User: The target is a YCII-related domain-containing protein from Janthinobacterium sp. AD80.

Target sequence: MNDYIIFMHDDTETPVDVATPAWDSYFAMLRASGRFCGGSSIDAGVCVHRSGQAREVTPHLSGYIRVQAESIDDAKRLLIGNPVLNAGGTLEIRELPQD

Starting antibody Fv, numbered sequentially along each chain: VH: EVQLVESGGGLVQPGRSLRLSCAASGFTISRSTMHWVRQAPGKGLEWVSGISNAEGTTDYADSVKGRFTISRDNAKNSLYLQMNSLRAEDTALYYCAKHSLFSADDGTAKWYWGQGTLVTVSS VL: DIQMTQSPSSLSASVGDRVTITCRASQSVDISFNWFQHKPGKAPKLLIYGADVLKSGVPSRFSGSGSGTDFTLTISSLQPEDFATYYCQQRYEITRITFGQGTKLEIK

This is the structural model for those sequences.
């Protein structure tokens, strides 16, 4: 099992309310899979650079989840029912290497 | 840390107005669906009003509809409840509340509540 | 509008008793359903979310069940700190959240 972080972007074609019941259904599926490792909303932030001139905060991120899966293709199956995906938003899957 | 701090409660006469404020910190209020919930003395919790994050859609309990207005000020990261034509039955402790899909402490669902602000409507 | 009806409205019980509180929604709320504990002078405390998921830090004597319209909160062995008022809540209507009328649990 590998560790993945899945970023949810804010580029949905239709608005997704954070209170929608579809989130309850989605997280119920994730908990039942045994592969859900937590998540959080992503809100405002700052970038710091030693020069005082930092890059912009990474735009378009609204939240993330962490999952365990056998591969990226396996991790994609855990996106079924995700409200951001269903509203036409982007989900970005990245592997978190284990040492 | 998510915090909600209510203010603006007090003693007022029937028919008068009050404006409640809820100062939010630790999150962006425009990205949250926010609620006012009240509890009258010796009574249960009663939802009063909500405002959605997506389109700013508002809704109200029948008991306050037409008299109360929920709003938010994104620049001040604050939620408001304008209460007009107050009645004795509006006497209650008023809470500002939000639901989170994730809490910082365990990554699971949480409800955040302020401490409440007391409104007493009495002659 | 979804109405939430709790039963009973009040309950007297002794330490060590098994307590069951029910809640009925006037239409389906699927699993968008919570149980809260509320003590005077405190903010409401989330016990159960998603109908049956125990919130972290809540004792295992608490459990929830149900989906759709019929929900149950159970306390398997009542403790002194459990004397409080319990509320069910639906969260299916997004901007409108509805509480049951509450169940006051008192010492016998």
């Amino acid at each position: 099992m590998n560790d993945y972080i899945i970023f949810m972007h804010d580029d949905t074609e239709t608005p997704v309310d954070v209170a929608t019941p579809a989130w309850d259904s989605y997280f119920a599926m994730l908990r039942a899979s045994g592969r859900f490792c937590g998540g959080s909303s992503i809100d405002a932030g700052v970038c710091v650079h030693r020069s005082g001139q930092a890059r912009e905060v990474t735009p378009h991120l609204s939240g993330y989840i962490r999952v365990q899966a056998e591969s990226i293709d396996d991790a994609k199956r855990l996106l079924i029912g995700n409200p951001v995906l269903n509203a036409g938003g982007t989900l970005e899957i990245r592997e978190l290497p284990q040492d | 840390e998510v915090q909600l701090v209510e203010s603006g409660g007090g003693l007022v006469q029937p028919g008068r107005s009050l404006r409640l404020s809820c100062a939010a910190s630790g999150f962006t209020i425009s990205r949250s669906t926010m609620h006012w919930v009240r509890q009258a003395p010796g009574k249960g919790l009663e939802w009063v009003s909500g405002i959605s994050n997506a389109e700013g859609t508002t809704d109200y309990a029948d008991s306050v509809k037409g008299r109360f207005t929920i709003s938010r000020d994104n620049a001040k990261n604050s939620l408001y409840l304008q209460m007009n034509s107050l009645r004795a039955e509006d006497t209650a402790l008023y809470y500002c509340a939000k639901h989170s899909l994730f809490s910082a402490d365990d990554g699971t669902a949480k409800w955040y509540w302020g401490q409440g602000t007391l409104v007493t409507v009495s002659s | 509008d979804i109405q939430m009806t709790q039963s009973p409205s009040s309950l007297s019980a002794s330490v060590g008793d098994r307590v069951t509180i029910t809640c009925r929604a006037s239409q389906s709320v699927d699993i968008s359903f919570n149980w809260f504990q509320h003590k005077p002078g405190k903010a409401p405390k989330l016990l159960i979310y998603g109908a049956d998921v125990l919130k972290s830090g809540v004792p295992s004597r608490f459990s929830g069940s149900g989906s759709g319209t019929d929900f149950t909160l159970t306390i398997s062995s009542l403790q002194p700190e459990d004397f409080a008022t319990y509320y069910c809540q639906q969260r299916y209507e997004i901007t409108r959240i509805t509480f049951g009328q509450g169940t006051k649990l008192e010492i016998k």

Reply: All structures and binding outcomes here come from computed models of the complex, not from measurements.

User: Would the VH N53S+H99Y variant be a stronger or a weaker candidate for binding?

Reply: Stronger, by prediction, so both swaps carry forward. VH Ser53 keeps the asparagine's hydrogen bond to the backbone of target Val18 and adds one to Asp17. VH Tyr99 rests against target Ala19, where histidine had no lasting contact. A closer grip on this target loop probably helps, though neither swap can be credited alone.

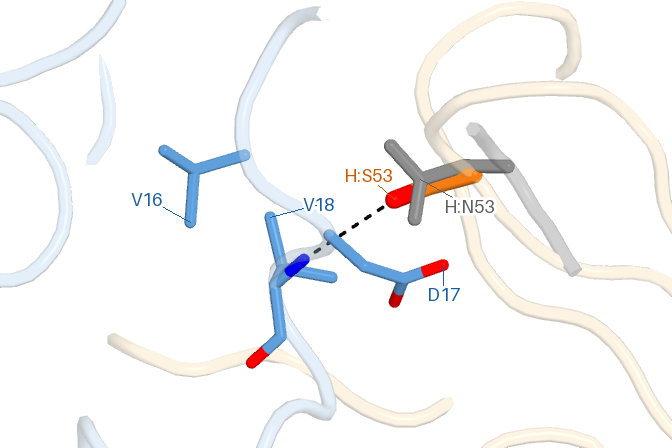
VH N53S, with the old side chain gray, the new one orange, and target Val16, Asp17 and Val18 blue. Only one of the repeated predictions is pictured each time, with dashes for its possible hydrogen bonds; the text goes by what most predictions agree on, which may be fewer bonds.

User: Statement: VH F27T+Y99S+F102Y would impair recognition of the target. True?

Reply: True, predicted recognition is impaired. VH Thr27 gains a hydrogen bond to target Asp43, and VH Tyr102 reaches target Met8, Trp23 and the Ser62 backbone. However, VH Ser99 loses target Ala19, the antibody shifts, and VH Leu101 leaves target Phe27. The new contacts apparently cannot repay those losses.

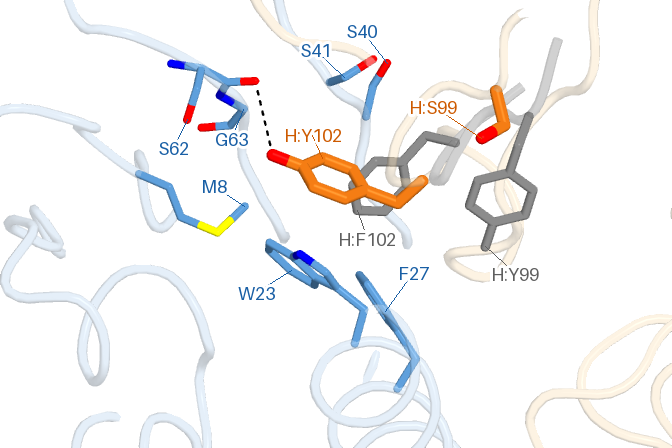
VH F102Y+Y99S, with target residues including Met8, Trp23, Phe27 and Ser62.

User: What does VL Y92F do to affinity?

Reply: It leaves predicted affinity about the same and is not kept. Either ring lies against target Pro21, suggesting that the hydroxyl is dispensable.

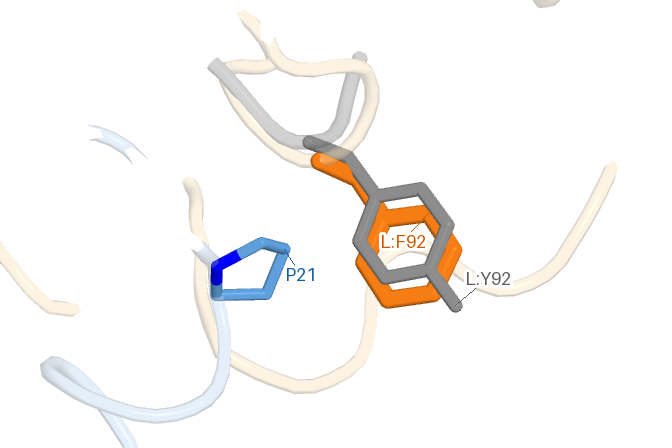
VL Y92F beside target Pro21.

User: What is your best estimate: does VH E55I strengthen, weaken or preserve binding?

Reply: It preserves it, by this estimate, and glutamate stays. VH Glu55 only grazes target Thr14, and isoleucine finds no stable partner, so little is lost or gained.

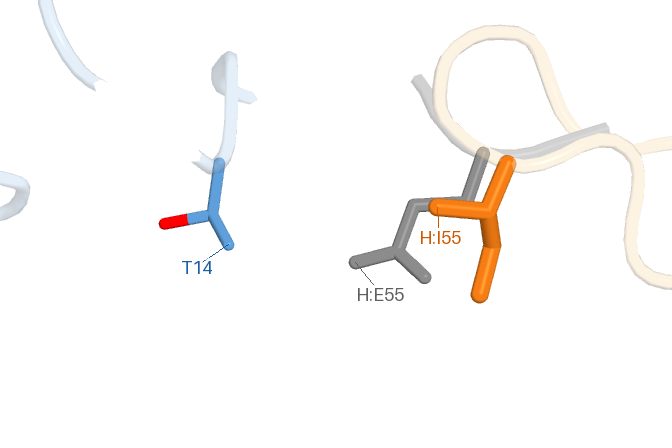
VH E55I near target Thr14.

User: Would VL S32T make a stronger or a weaker candidate?

Reply: Neither; it is modelled as equivalent, and serine stays. Its hydrogen bond to target Asp24 gives way to threonine's packing against the same residue, apparently an even trade.

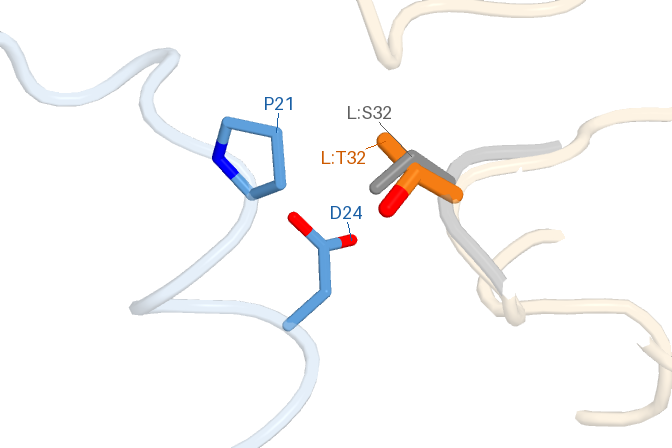
VL S32T with target Pro21 and Asp24.

User: VH R31N+S53D+Y99V would impair recognition. True?

Reply: True, and the predicted loss is large. VH Asn31 gives up arginine's salt bridge to target Asp43 and hydrogen bond to the Ile42 backbone. VH Asp53 puts a negative charge beside target Asp17, and VH Val99 no longer reaches target Ala19. Poorer charge matching and lost packing could both contribute.

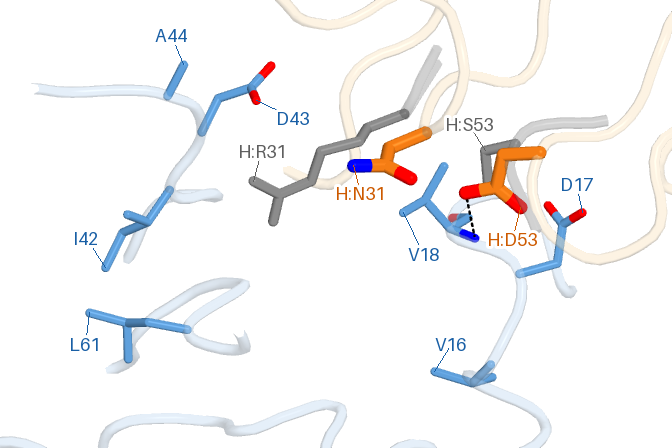
VH S53D+R31N, with target residues including Asp17, Val18, Ile42 and Asp43.

User: What does VH F102L do to affinity?

Reply: It raises predicted affinity, giving the best design so far. Leucine retains the ring's packing against target Phe27, Gly39 and Ser40, loses Ile65, and forms a backbone-to-backbone hydrogen bond with Ser41. The smaller hydrophobic side chain may let the loop settle against this target strand. The gain comes even though VH Arg31 loses its bonds to target Ile42 and Asp43.

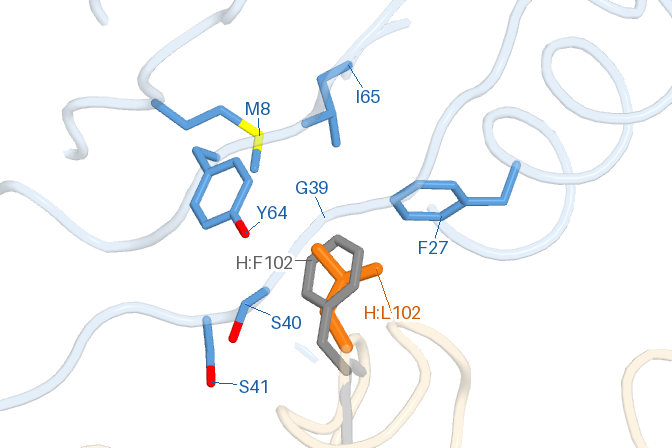
VH F102L, with target residues including Phe27, Gly39, Ser40, Ser41 and Ile65.

User: Do you expect VH E55R+A104S + VL K55A to strengthen, weaken or preserve binding?

Reply: Strengthen it, by this estimate, and all three swaps carry forward. VH Arg55 leans on target Pro15, whereas glutamate only brushed Thr14. VH Ser104 remains marginal, and VL position 55 has no steady contact before or after. Elsewhere, VH Ala54 also meets target Pro15, and VH Asp105 gains hydrogen bonds to target Gly39 and Tyr64. The benefit may be partly indirect and cannot be assigned to one swap.

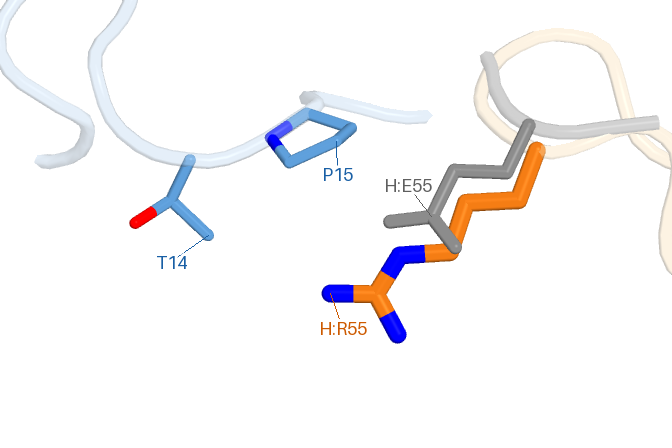
VH E55R with target Thr14 and Pro15.

User: Would VH D105G be a stronger or a weaker candidate?

Reply: Neither; the prediction is about level, so aspartate stays. Glycine keeps the backbone hydrogen bond with target Gly39 but loses the bonds to Tyr64 and Arg66, including a salt bridge. Those contacts seem to add little overall, perhaps because burying a charge has its own cost.

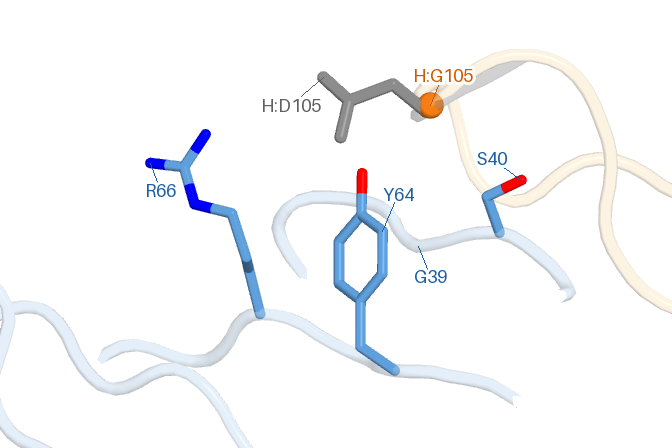
VH D105G with target Gly39, Ser40, Tyr64 and Arg66.

User: Statement: VH L102G would impair recognition. True?

Reply: True, according to the prediction. The backbone-to-backbone bond with target Ser41 survives, but leucine's packing against target Phe27 and Ser40 disappears, and VH Asp105 loses several bonds. Here the side chain itself appears to matter.

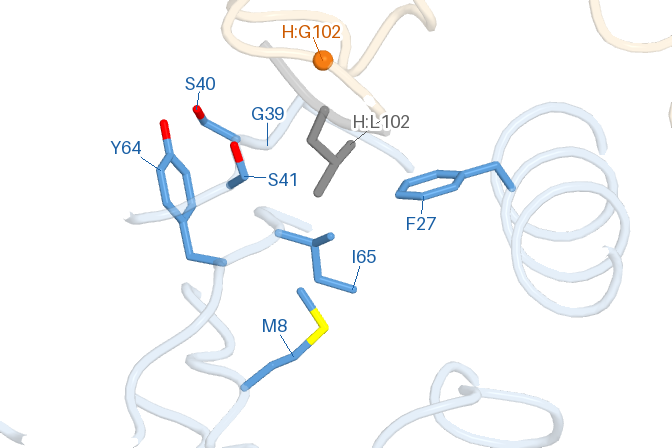
VH L102G, with target residues including Phe27, Ser40 and Ser41.

User: And what does VH L102S do to affinity?

Reply: It sharply reduces predicted affinity. Serine touches target Ser40 and bonds to the Ser41 backbone, but loses Phe27, while VH Asp105 lets go of target Gly39 and Tyr64. A small polar group probably substitutes poorly for leucine beside an aromatic ring, though the contacts do not fully explain why the drop exceeds glycine's.

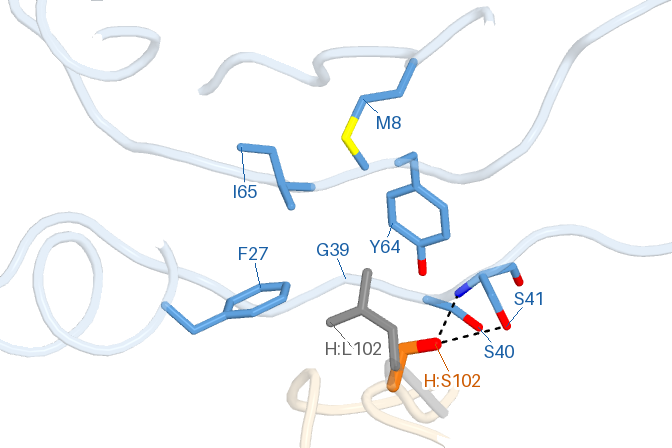
VH L102S, with target residues including Phe27, Gly39, Ser40 and Ser41.

User: By your best estimate, does VH S53N + VL S32H strengthen, weaken or preserve binding?

Reply: It weakens it greatly, by this estimate. VH Asn53 reaches the backbone of target Pro15 but loses serine's side-chain hydrogen bonds to Asp17 and Val18, and VH Ala54 loses its hold on that loop. VL His32 keeps a hydrogen bond to target Asp24 and adds contacts with Pro21. Disruption around VH position 53 is a plausible cause, but the bulkier histidine may share the blame.

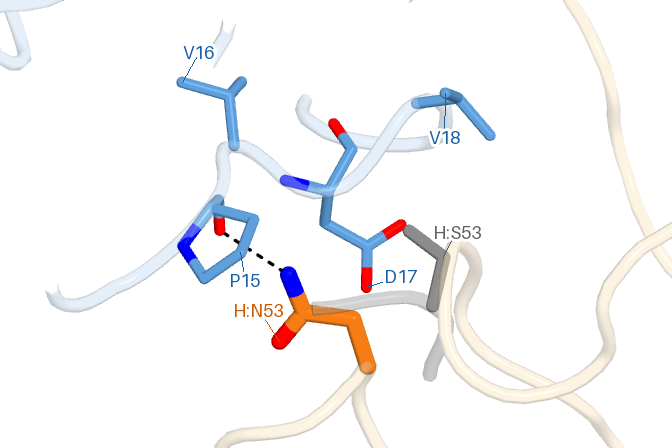
VH S53N with target Pro15, Val16, Asp17 and Val18.

User: Would VH S103R be a stronger or a weaker candidate?

Reply: Weaker, the prediction suggests. Both side chains only skim the target strand around Ser40, and VH Ala54 loses its contact with target Pro15. These small changes do not clearly explain the decline.

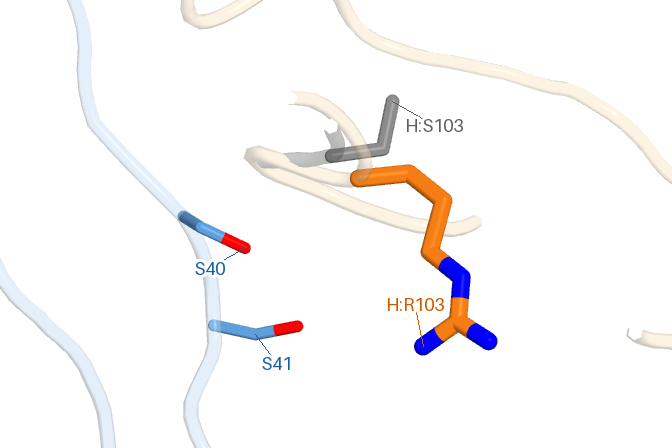
VH S103R near target Ser40 and Ser41.

User: VH R55E+S103R + VL Y92A would impair recognition. True?

Reply: True, modelled recognition suffers. This time VH Arg103 forms a hydrogen bond to target Ser41 and a salt bridge with Asp43, but VH Thr28 loses its own bonds to that aspartate. VH Glu55 gives up target Pro15, and VL Ala92 scarcely reaches target Pro21. Uncovering both prolines may contribute.

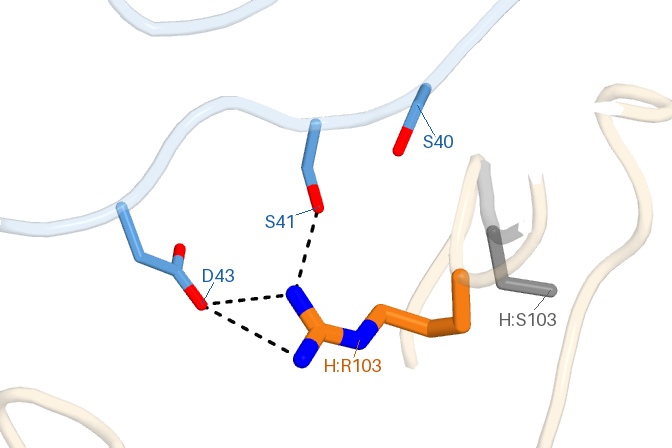
VH S103R with target Ser40, Ser41 and Asp43.

User: What does VH F27D+Y99I + VL D30N do to affinity?

Reply: It reduces computed affinity substantially. VH Asp27 places a like charge near target Asp43, and VH Ile99 loses tyrosine's packing against target Val18 and Ala19. VH Thr33 and Ser53 also lose hydrogen bonds to target Asp17, while VL Asn30 sheds only a faint contact with target Ser25. Repulsion and a looser hold on the loop are both likely factors.

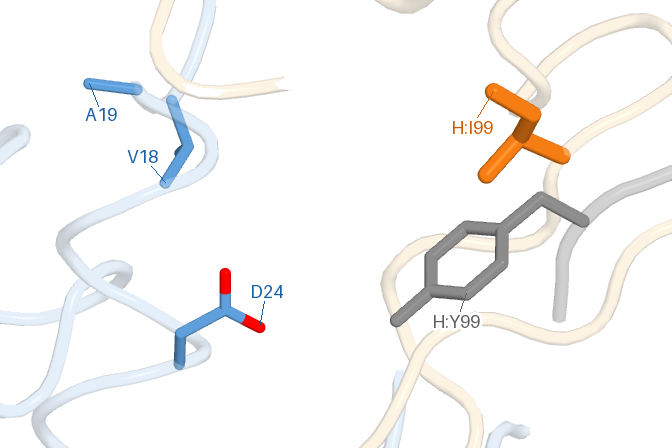
VH Y99I with target Val18, Ala19 and Asp24.

User: Would you estimate that VH S53L+L102V + VL V53E strengthens, weakens or preserves binding?

Reply: It weakens it, by this estimate. VH Leu53 cannot make serine's side-chain hydrogen bonds to target Asp17 and Val18. VH Val102 still meets target Phe27 but loses the bonds to Ser41. VL Glu53 hardly touches target Arg31, where valine packed, so the opposite charges yield no salt bridge. Any of these could contribute.

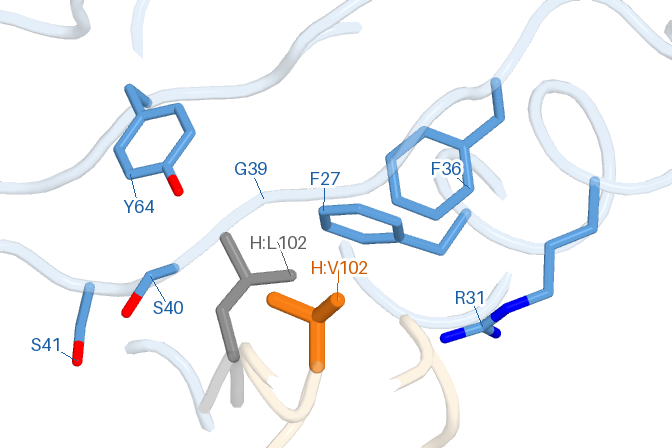
VH L102V, with target residues including Phe27, Phe36, Gly39 and Ser41.

User: Which design is best overall?

Reply: The one carrying VH N53S+E55R+H99Y+F102L+A104S + VL K55A. It is predicted to bind far better than the starting design, and its interface is modelled with confidence.

Final sequence: VH: EVQLVESGGGLVQPGRSLRLSCAASGFTISRSTMHWVRQAPGKGLEWVSGISSARGTTDYADSVKGRFTISRDNAKNSLYLQMNSLRAEDTALYYCAKYSLLSSDDGTAKWYWGQGTLVTVSS VL: DIQMTQSPSSLSASVGDRVTITCRASQSVDISFNWFQHKPGKAPKLLIYGADVLASGVPSRFSGSGSGTDFTLTISSLQPEDFATYYCQQRYEITRITFGQGTKLEIK

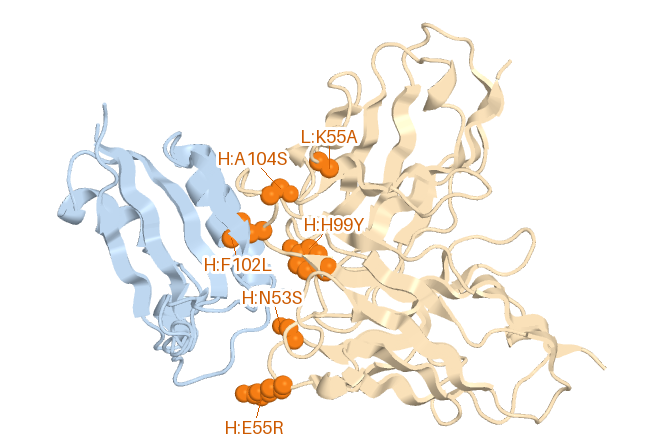
The final complex, with the target pale blue, the binder pale orange and side chains that differ from the start as orange spheres.

User: What does this target want from a binder?

Reply: The predictions most clearly favor a medium-sized hydrophobic residue at VH 102, where leucine covers target Phe27 while its backbone pairs with Ser41. Beside it, VH Leu101 lies against target Trp23 and Phe27.

Along the target loop from Pro15 to Ala19, they favor a small hydrogen-bonding serine at VH 53, tyrosine at VH 99 and possibly arginine at VH 55, although that evidence comes from combined swaps. At VL 92, either tyrosine or phenylalanine suits target Pro21. Target Asp43, Asp17 and Asp24 are met by VH Thr28, VH Thr33 and VL Arg91 respectively, though no variant tests those partners. VL 32 tolerates threonine, and VH 105 tolerates glycine.

The predictions argue against glycine or serine at VH 102 and arginine at VH 103. More tentatively, they disfavor losing the ring at VH 99 and placing acidic side chains at VH 27 or VH 53, next to the target's aspartates.